Client: The target is the Rap1a/Tai family immunity protein from Microvirga arabica: MISKISKISVYVLLMLGASSSINVTLAYFTQGEHLHKTCTTDPFSALRYVLGVVDAHEWDYIANDMPNSKICIPDEANGAQIRDTVCKYISDNPHVRHLPAVRLTFNSLESAFPCGGNTNRDLP

My starting minibinder is: SDEAKEKVKEIMADSEYMSSLYSKAMKSKNKDYYAELDKLVSGYFDGDQSEENAKKFLSLVEKINNQ

Predicted complex (target, then binder):
């Protein structure tokens, strides 16, 4: 018997150390306030961000062959129009700017380009 | 030629340069500069990477820088 400290003392130290070391924070990389500022001061960067989100969304739904996307961007919409849609939404809704930029991007595009099928009655 | 298209590809990949170029166009007294720049840049990323568009872009860059 080589332990001069009881096994209970070792367990207590390990449990205290383990509980104090668990503090993981998950965060999005881009805040809504940041995208709002970028929309007004750096439209090129806003374009690249919004198109990157759209690319990731298209990959997820096209690669998975899942017809349940809520965002249906028409073929005639260009990148600048898509960016401007997102930027206008954030500008018009200051109360949501604390939310993650990716959430604001999806919410704005879902509202502007809803999936309801291709109907000619929905003229521009 | 391929030279104009390769130069545009280099410029578009330089995000700091492109942000500065947009800033110059946004501050210009000629408001057509921003509209034309944004149209050409959006078209480039939509796949419109013809030599004709490359030459238009390079010409516009020159105008914006020399205003």
């Amino acid at each position: 018997m080589i332990s001069k400290i009881s096994k209970i003392s070792v367990y207590v130290l390990l449990m205290l150390g383990a509980s104090s070391s668990i503090n993981v924070t998950l965060a999005y990389f881009t805040q809504g306030e940041h995208l709002h500022k970028t929309c007004t001061t750096d439209p090129f960067s806003a374009l690249r961000y919004v198109l990157g989100v759209v690319d990731a969304h298209e990959w997820d739904y096209i690669a998975n062959d899942m017809p349940n996307s809520k965002i249906c961007i028409p073929d005639e919409a260009n990148g600048a129009q898509i960016r401007d849609t997102v930027c206008k939404y954030i500008s018009d809704n200051p109360h949501v700017r604390h939310l993650p930029a990716v959430r604001l991007t999806f919410n704005s595009l879902e509202s502007a380009f809803p999936c309801g099928g291709n109907t000619n009655r929905d003229l521009p | 030629s391929d030279e104009a298209k390769e130069k545009v590809k280099e410029i578009m990949a330089d995000s700091e340069y492109m942000s500065s170029l947009y800033s110059k166009a946004m501050k210009s007294k000629n408001k057509d500069y921003y509209a034309e720049l944004d149209k050409l840049v959006s078209g480039y990323f939509d796949g419109d990477q013809s030599e004709e568009n490359a030459k238009k872009f390079l010409s516009l860059v020159e105008k914006i820088n020399n205003q």

Consultant: All structures and effects discussed here come from computation, not from experiment.

Client: I only have budget for mutants predicted to improve binding. Does M12L, Y22N, D46E qualify?

Consultant: It doesn't; predicted binding drops sharply, and no reliable complex emerges. In the parent sequence, M12 grazes the target's F44, Y22 rests against its P43 and F44, and D46 meets its N78. Small, polar asparagine probably cannot replace tyrosine's broad ring, though any of the edits could contribute.

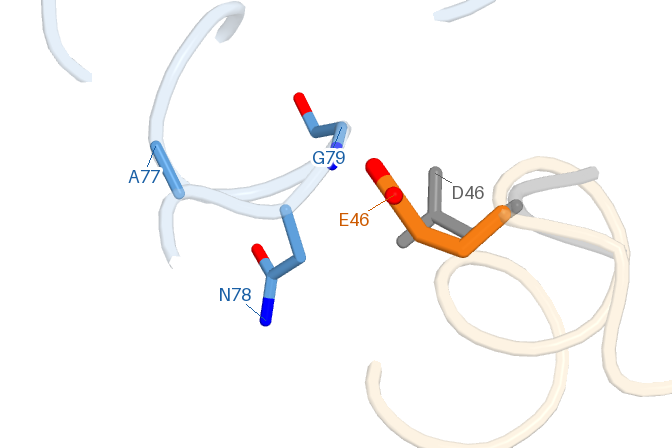
D46E overlaid on the parent pose near A77, N78 and G79, with the old side chain gray, the new one orange and target residues blue. The close-ups each come from a single predicted structure, whose polar contacts are dashed; the text counts only contacts that most of the models share.

Client: Is predicted binding enhanced by S19D, Y22H, D38E, F45M?

Consultant: No, greatly diminished, with no dependable pose. The parent's S19 hydrogen-bonds to target D42 and S45, so aspartate there may be repelled by D42. The other edits alter binder D38's salt bridge to target R83 and both aromatic contacts with target F44.

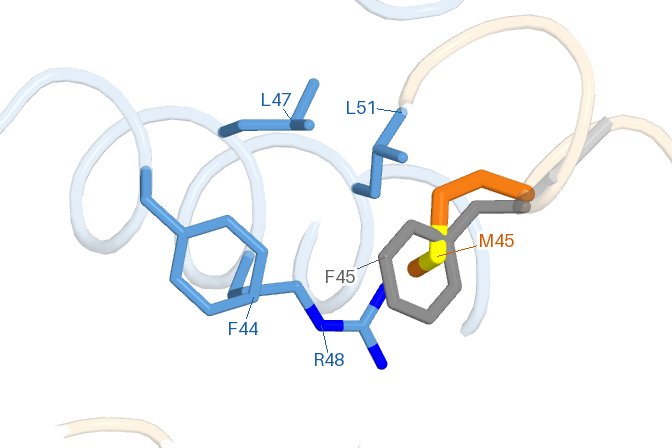
F45M overlaid on the parent pose near target F44, L47, R48 and L51.

Client: How does predicted affinity change with Y22M, V41M, D46N?

Consultant: It falls steeply, and the binder's placement becomes uncertain. Binder Y22 and V41 both lie against target F44. Methionines remain hydrophobic, so shape may matter here, although the edit beside target N78 clouds that inference.

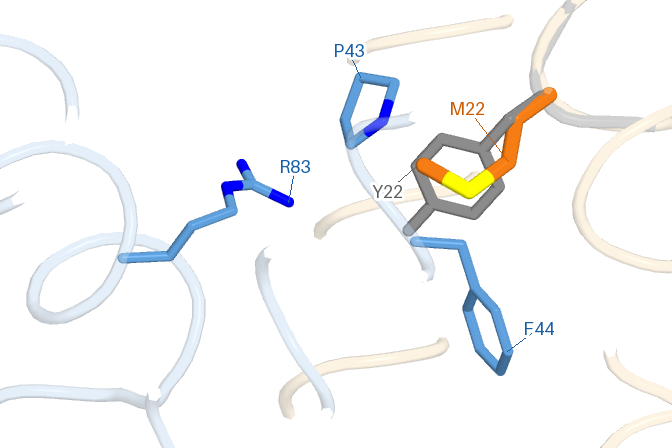
Y22M overlaid on the parent pose near target P43, F44 and R83.

Client: Evaluate S15K, Y22R, Y34R, V41T: better binder, worse or equivalent?

Consultant: A far worse binder in the model, with no convincing fit. All four original residues touch target P43 or F44, S15 and Y34 only lightly. Charged and polar replacements probably suit that nonpolar patch poorly.

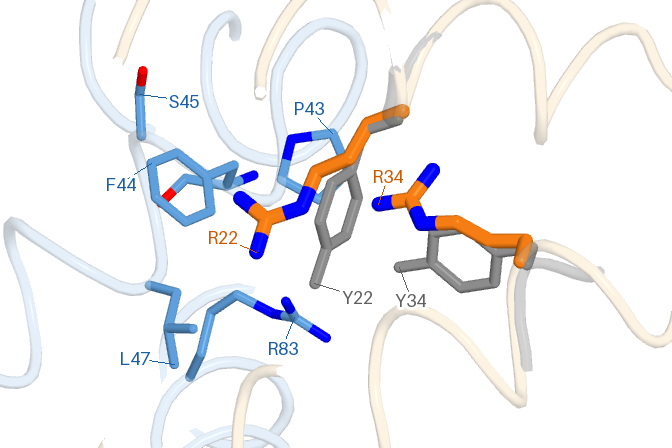
Y22R and Y34R overlaid on the parent pose near target P43, F44 and R83.

Client: Tighter or looser after M18G, D38L, V41A, D46E?

Consultant: Much looser, by prediction, and the new contacts cannot be trusted. Binder M18 and V41 both shrink beside target F44, and leucine cannot form a salt bridge with target R83. Glycine may also weaken the binder's second helix.

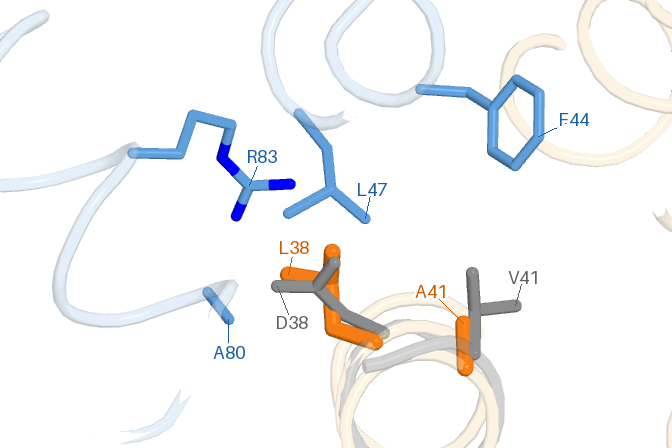
D38L and V41A overlaid on the parent pose near target F44, L47, A80 and R83.

Client: Does S15N, F45L, D46M qualify for my budget?

Consultant: It qualifies; predicted binding goes up. Where serine only brushed target F44, N15 sits against it and hydrogen-bonds to target R48. Binder L45 gives up phenylalanine's contact with F44, keeps R48 and adds target L47 and L51. Binder M46 reaches target L51 and G79 instead of N78.

Binder S42 loses its hydrogen bonds to the backbone of target G79 and A80, but now nestles against G79. Covering the target's leucines plausibly outweighs that loss, though no edit earns sole credit. This becomes the parent sequence.

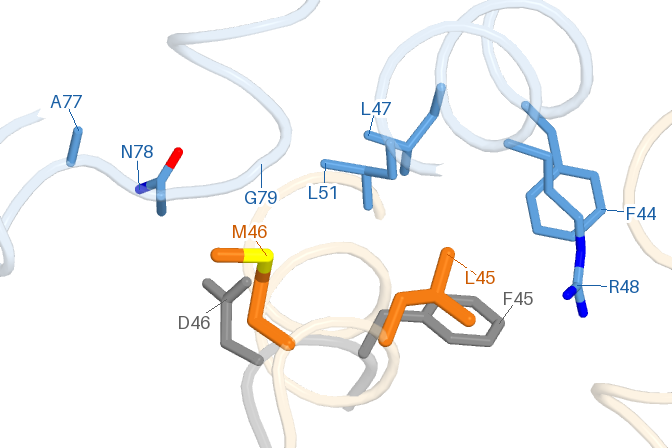
F45L and D46M beside target F44, L47, R48, L51, N78 and G79.

Client: Is binding enhanced by M18L, S19E, Y22F, S42D?

Consultant: No, it is predicted to diminish greatly, leaving the pose unresolved. Binder S42 fits against target L47, G79 and A80, an unpromising place for a charge. Binder E19 could also repel target D42, and two contacts with target F44 are edited.

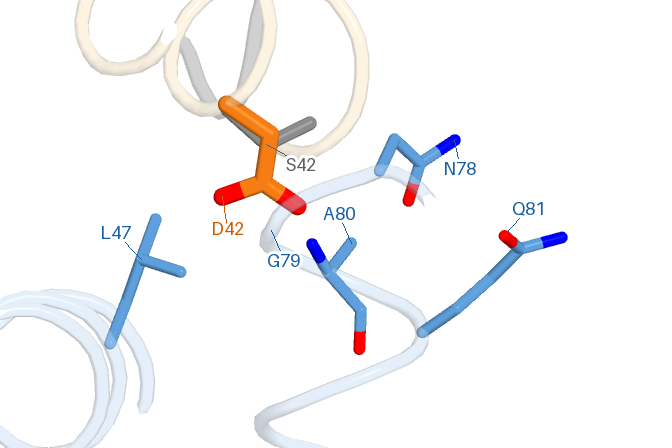
S42D overlaid on the parent pose near target L47, N78, G79 and A80.

Client: Describe the change in predicted affinity from Y22F, D38E, S42A.

Consultant: It plunges, and no credible complex remains, despite such conservative edits. The binder loses one hydroxyl near target P43 and F44 and another near G79 and A80, while R83's acidic partner lengthens. The parent's contacts don't reveal which matters.

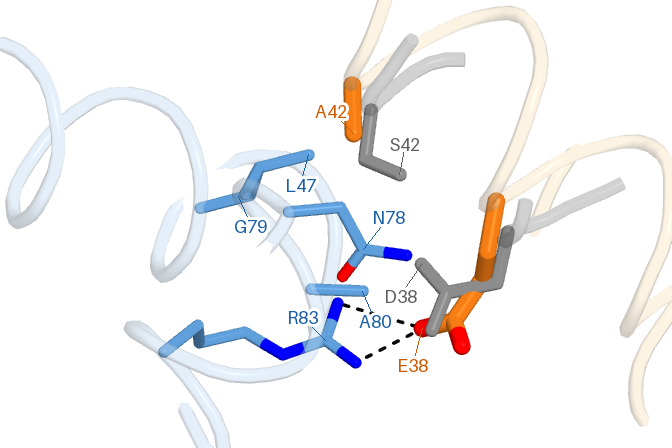
S42A and D38E beside target L47, G79, A80 and R83.

Client: Is M26F, D38N, S42D better, worse or equivalent?

Consultant: Far worse, as modelled, with no settled position. A rigid ring replaces methionine at target P43, the charge pairing with target R83 disappears, and aspartate replaces the serine near target L47. Any could be costly.

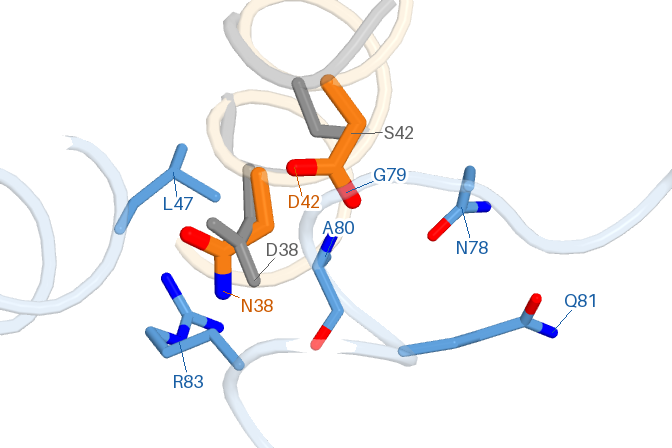
S42D and D38N overlaid on the parent pose near target L47, G79, A80 and R83.

Client: Tighter or looser with S23K, K29P, A35K, K39D?

Consultant: Tighter, the prediction says. None of the original residues touched the target consistently. Now binder K23 skims target T41 and binder D39 skims target N78, while P29, in a loop, and K35 make no lasting contact. Such faint contacts hardly explain the gain. All four edits join the parent sequence.

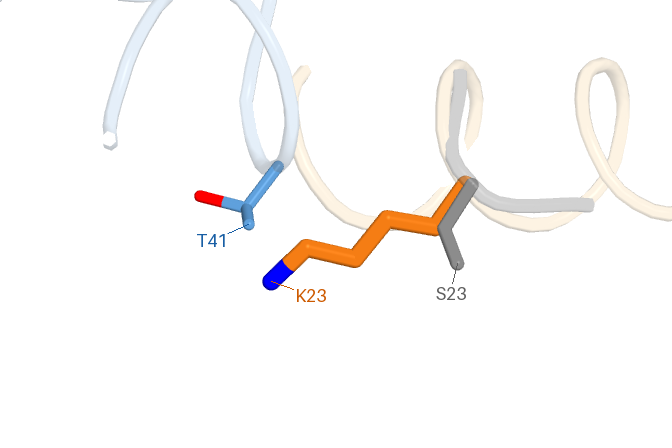
S23K beside target T41.

Client: Does N15Q, K23G, V41I earn a place in the budget?

Consultant: It doesn't; predicted binding goes down a long way. Binder Q15 keeps asparagine's contacts with target F44 and R48 and adds a hydrogen bond to target S45, while I41 still meets F44. However, G23 loses the light touch on target T41, and binder M46 leaves target G79. These small changes don't account for the drop; glycine may destabilize the helix.

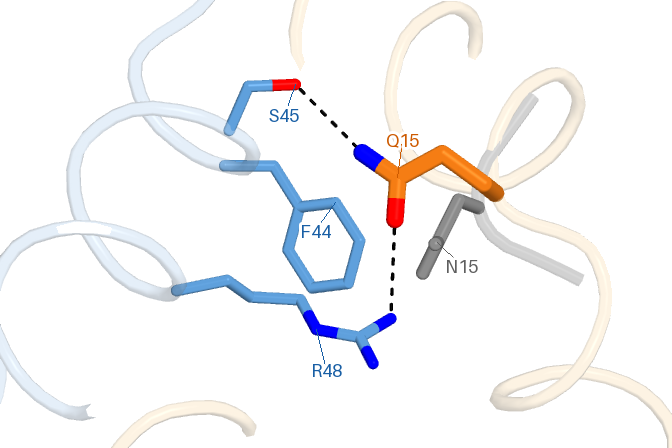
N15Q beside target F44, S45 and R48.

Client: Is predicted binding enhanced by E36K, V41A, F57L?

Consultant: Yes, enhanced. Binder positions 36 and 57 have no persistent target contact before or after. A41 only grazes target F44, where valine pressed against it, but binder M12 now settles onto that ring. Alanine may allow a closer fit, although it also appeared in an earlier, much weaker mutant, so context seems important. All three edits enter the parent sequence.

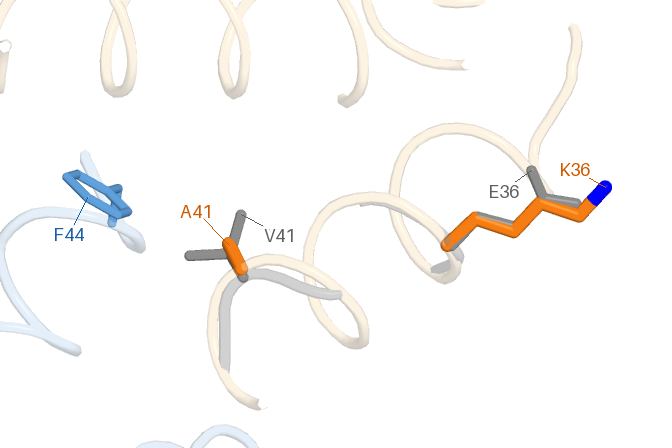
V41A and E36K with target F44, the old binder overlaid on the new pose.

Client: What happens to predicted affinity with M12A, Y22L, A41P?

Consultant: It falls heavily, with no trustworthy pose. Alanine could keep binder M12's backbone hydrogen bond to target R48, but probably cannot reach target F44. The ring covering target P43 and F44 goes too, and proline may kink the binder's third helix.

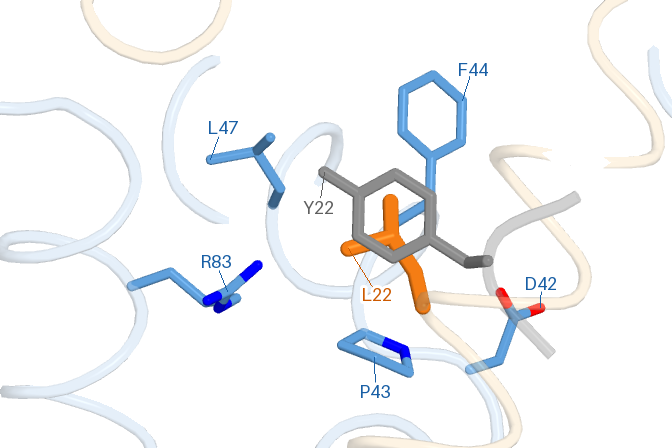
Y22L overlaid on the parent pose near target D42, P43 and F44.

Client: Evaluate E16Q, Y22P, S42T, L45Y.

Consultant: A much worse predicted binder, with its placement in doubt. Binder E16 had no regular contact. Proline removes Y22's ring and may disrupt its helix, while threonine and tyrosine could crowd the binder's fit around target L47.

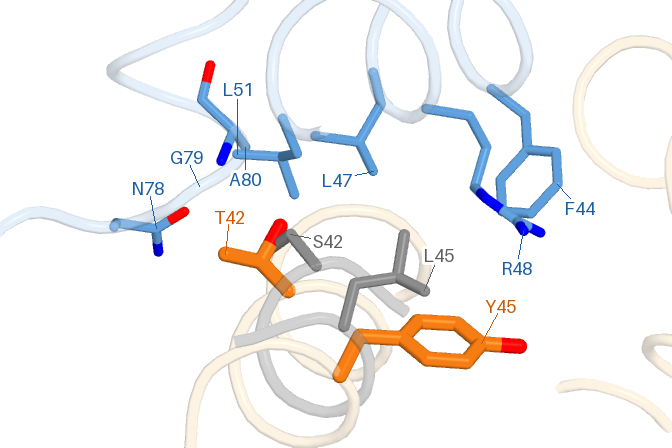
S42T and L45Y overlaid on the parent pose near target L47, R48, L51 and G79.

Client: Tighter or looser after S19T, Y34W, S42T?

Consultant: Far looser in the model, which finds no reliable arrangement. In this parent, S19 hydrogen-bonds to target D42 and S45, S42 hydrogen-bonds to target N78, and Y34 leans on target P43. Each edit preserves the general chemistry but adds bulk, suggesting limited room at one or more sites.

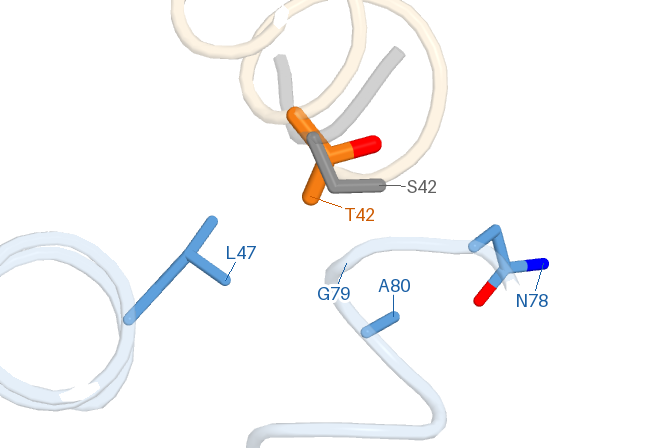
S42T beside target L47, N78, G79 and A80.

Client: Would M18Q, Y22M, D39R qualify for my budget?

Consultant: No; predicted binding goes down sharply, without a believable complex. Binder M18 turns polar and Y22 loses its ring, probably weakening the cover over target F44. The charge reversal affects a residue that only brushed target N78.

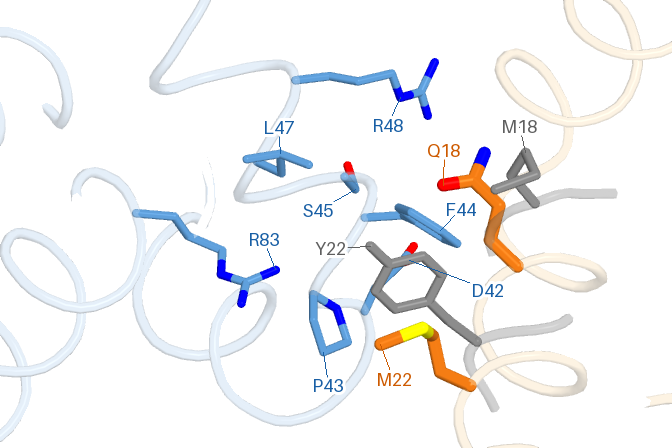
Y22M and M18Q beside target P43 and F44.

Client: Is predicted binding enhanced by D14S, N15H, D39S, S42I?

Consultant: No, strongly diminished, and the pose is uncertain. Binder D14 and D39 made little or no contact. Histidine may disturb N15's hydrogen bond to target R48, while isoleucine removes the hydroxyl that bonded to target N78 and may crowd G79 and A80.

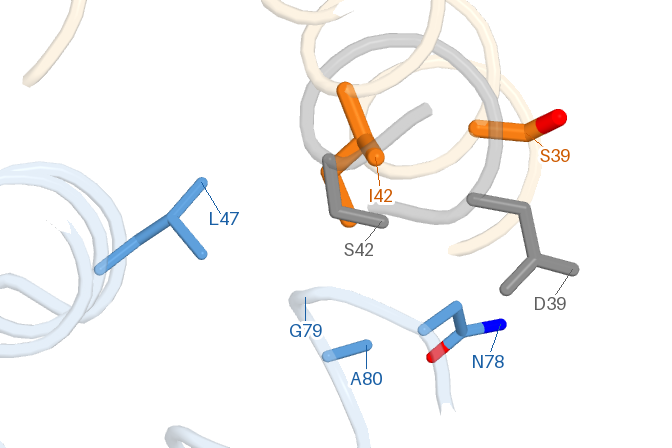
S42I and D39S beside target L47, N78, G79 and A80.

Client: Which design is best overall, and what does this target want?

Consultant: The best carries S15N, S23K, K29P, A35K, E36K, K39D, V41A, F45L, D46M and F57L. It has a confidently modelled interface and is predicted to bind far better than the start: SDEAKEKVKEIMADNEYMSSLYKKAMKSPNKDYYKKLDDLASGYLMGDQSEENAKKLLSLVEKINNQ

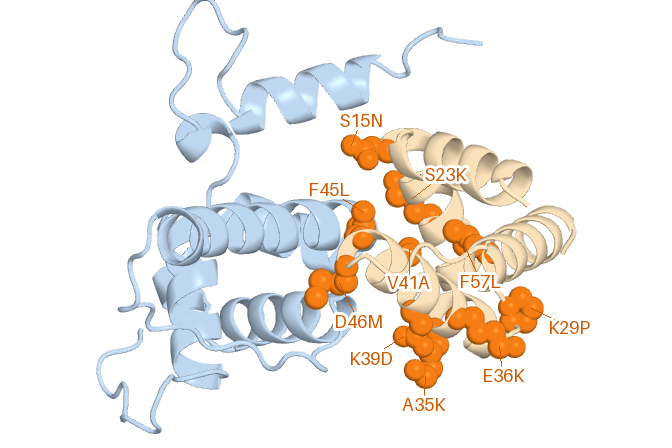
The final complex, with the target pale blue, the binder pale orange and side chains that differ from the start as orange spheres.

Consultant: The predictions favor hydrophobic cover for the target's P43 and F44, supplied by binder M12, M18, Y22, M26 and Y34, with a small alanine nearby at 41. They also favor aliphatic side chains at binder 45 and 46, leucine against target L47, R48 and L51 and methionine against L51 and G79.

Around these sit short polar binder residues: N15 for target R48, S19 for D42 and S45, S42 for N78, and acidic D38 for R83, despite the like charge of target D84 nearby.

The predictions argue against replacing binder Y22, S19, D38 or S42, adding acid beside target D42, or putting glycine or proline in the contacting helices. Every edit came with others, so these are patterns across mutants, and no single edit's effect is established.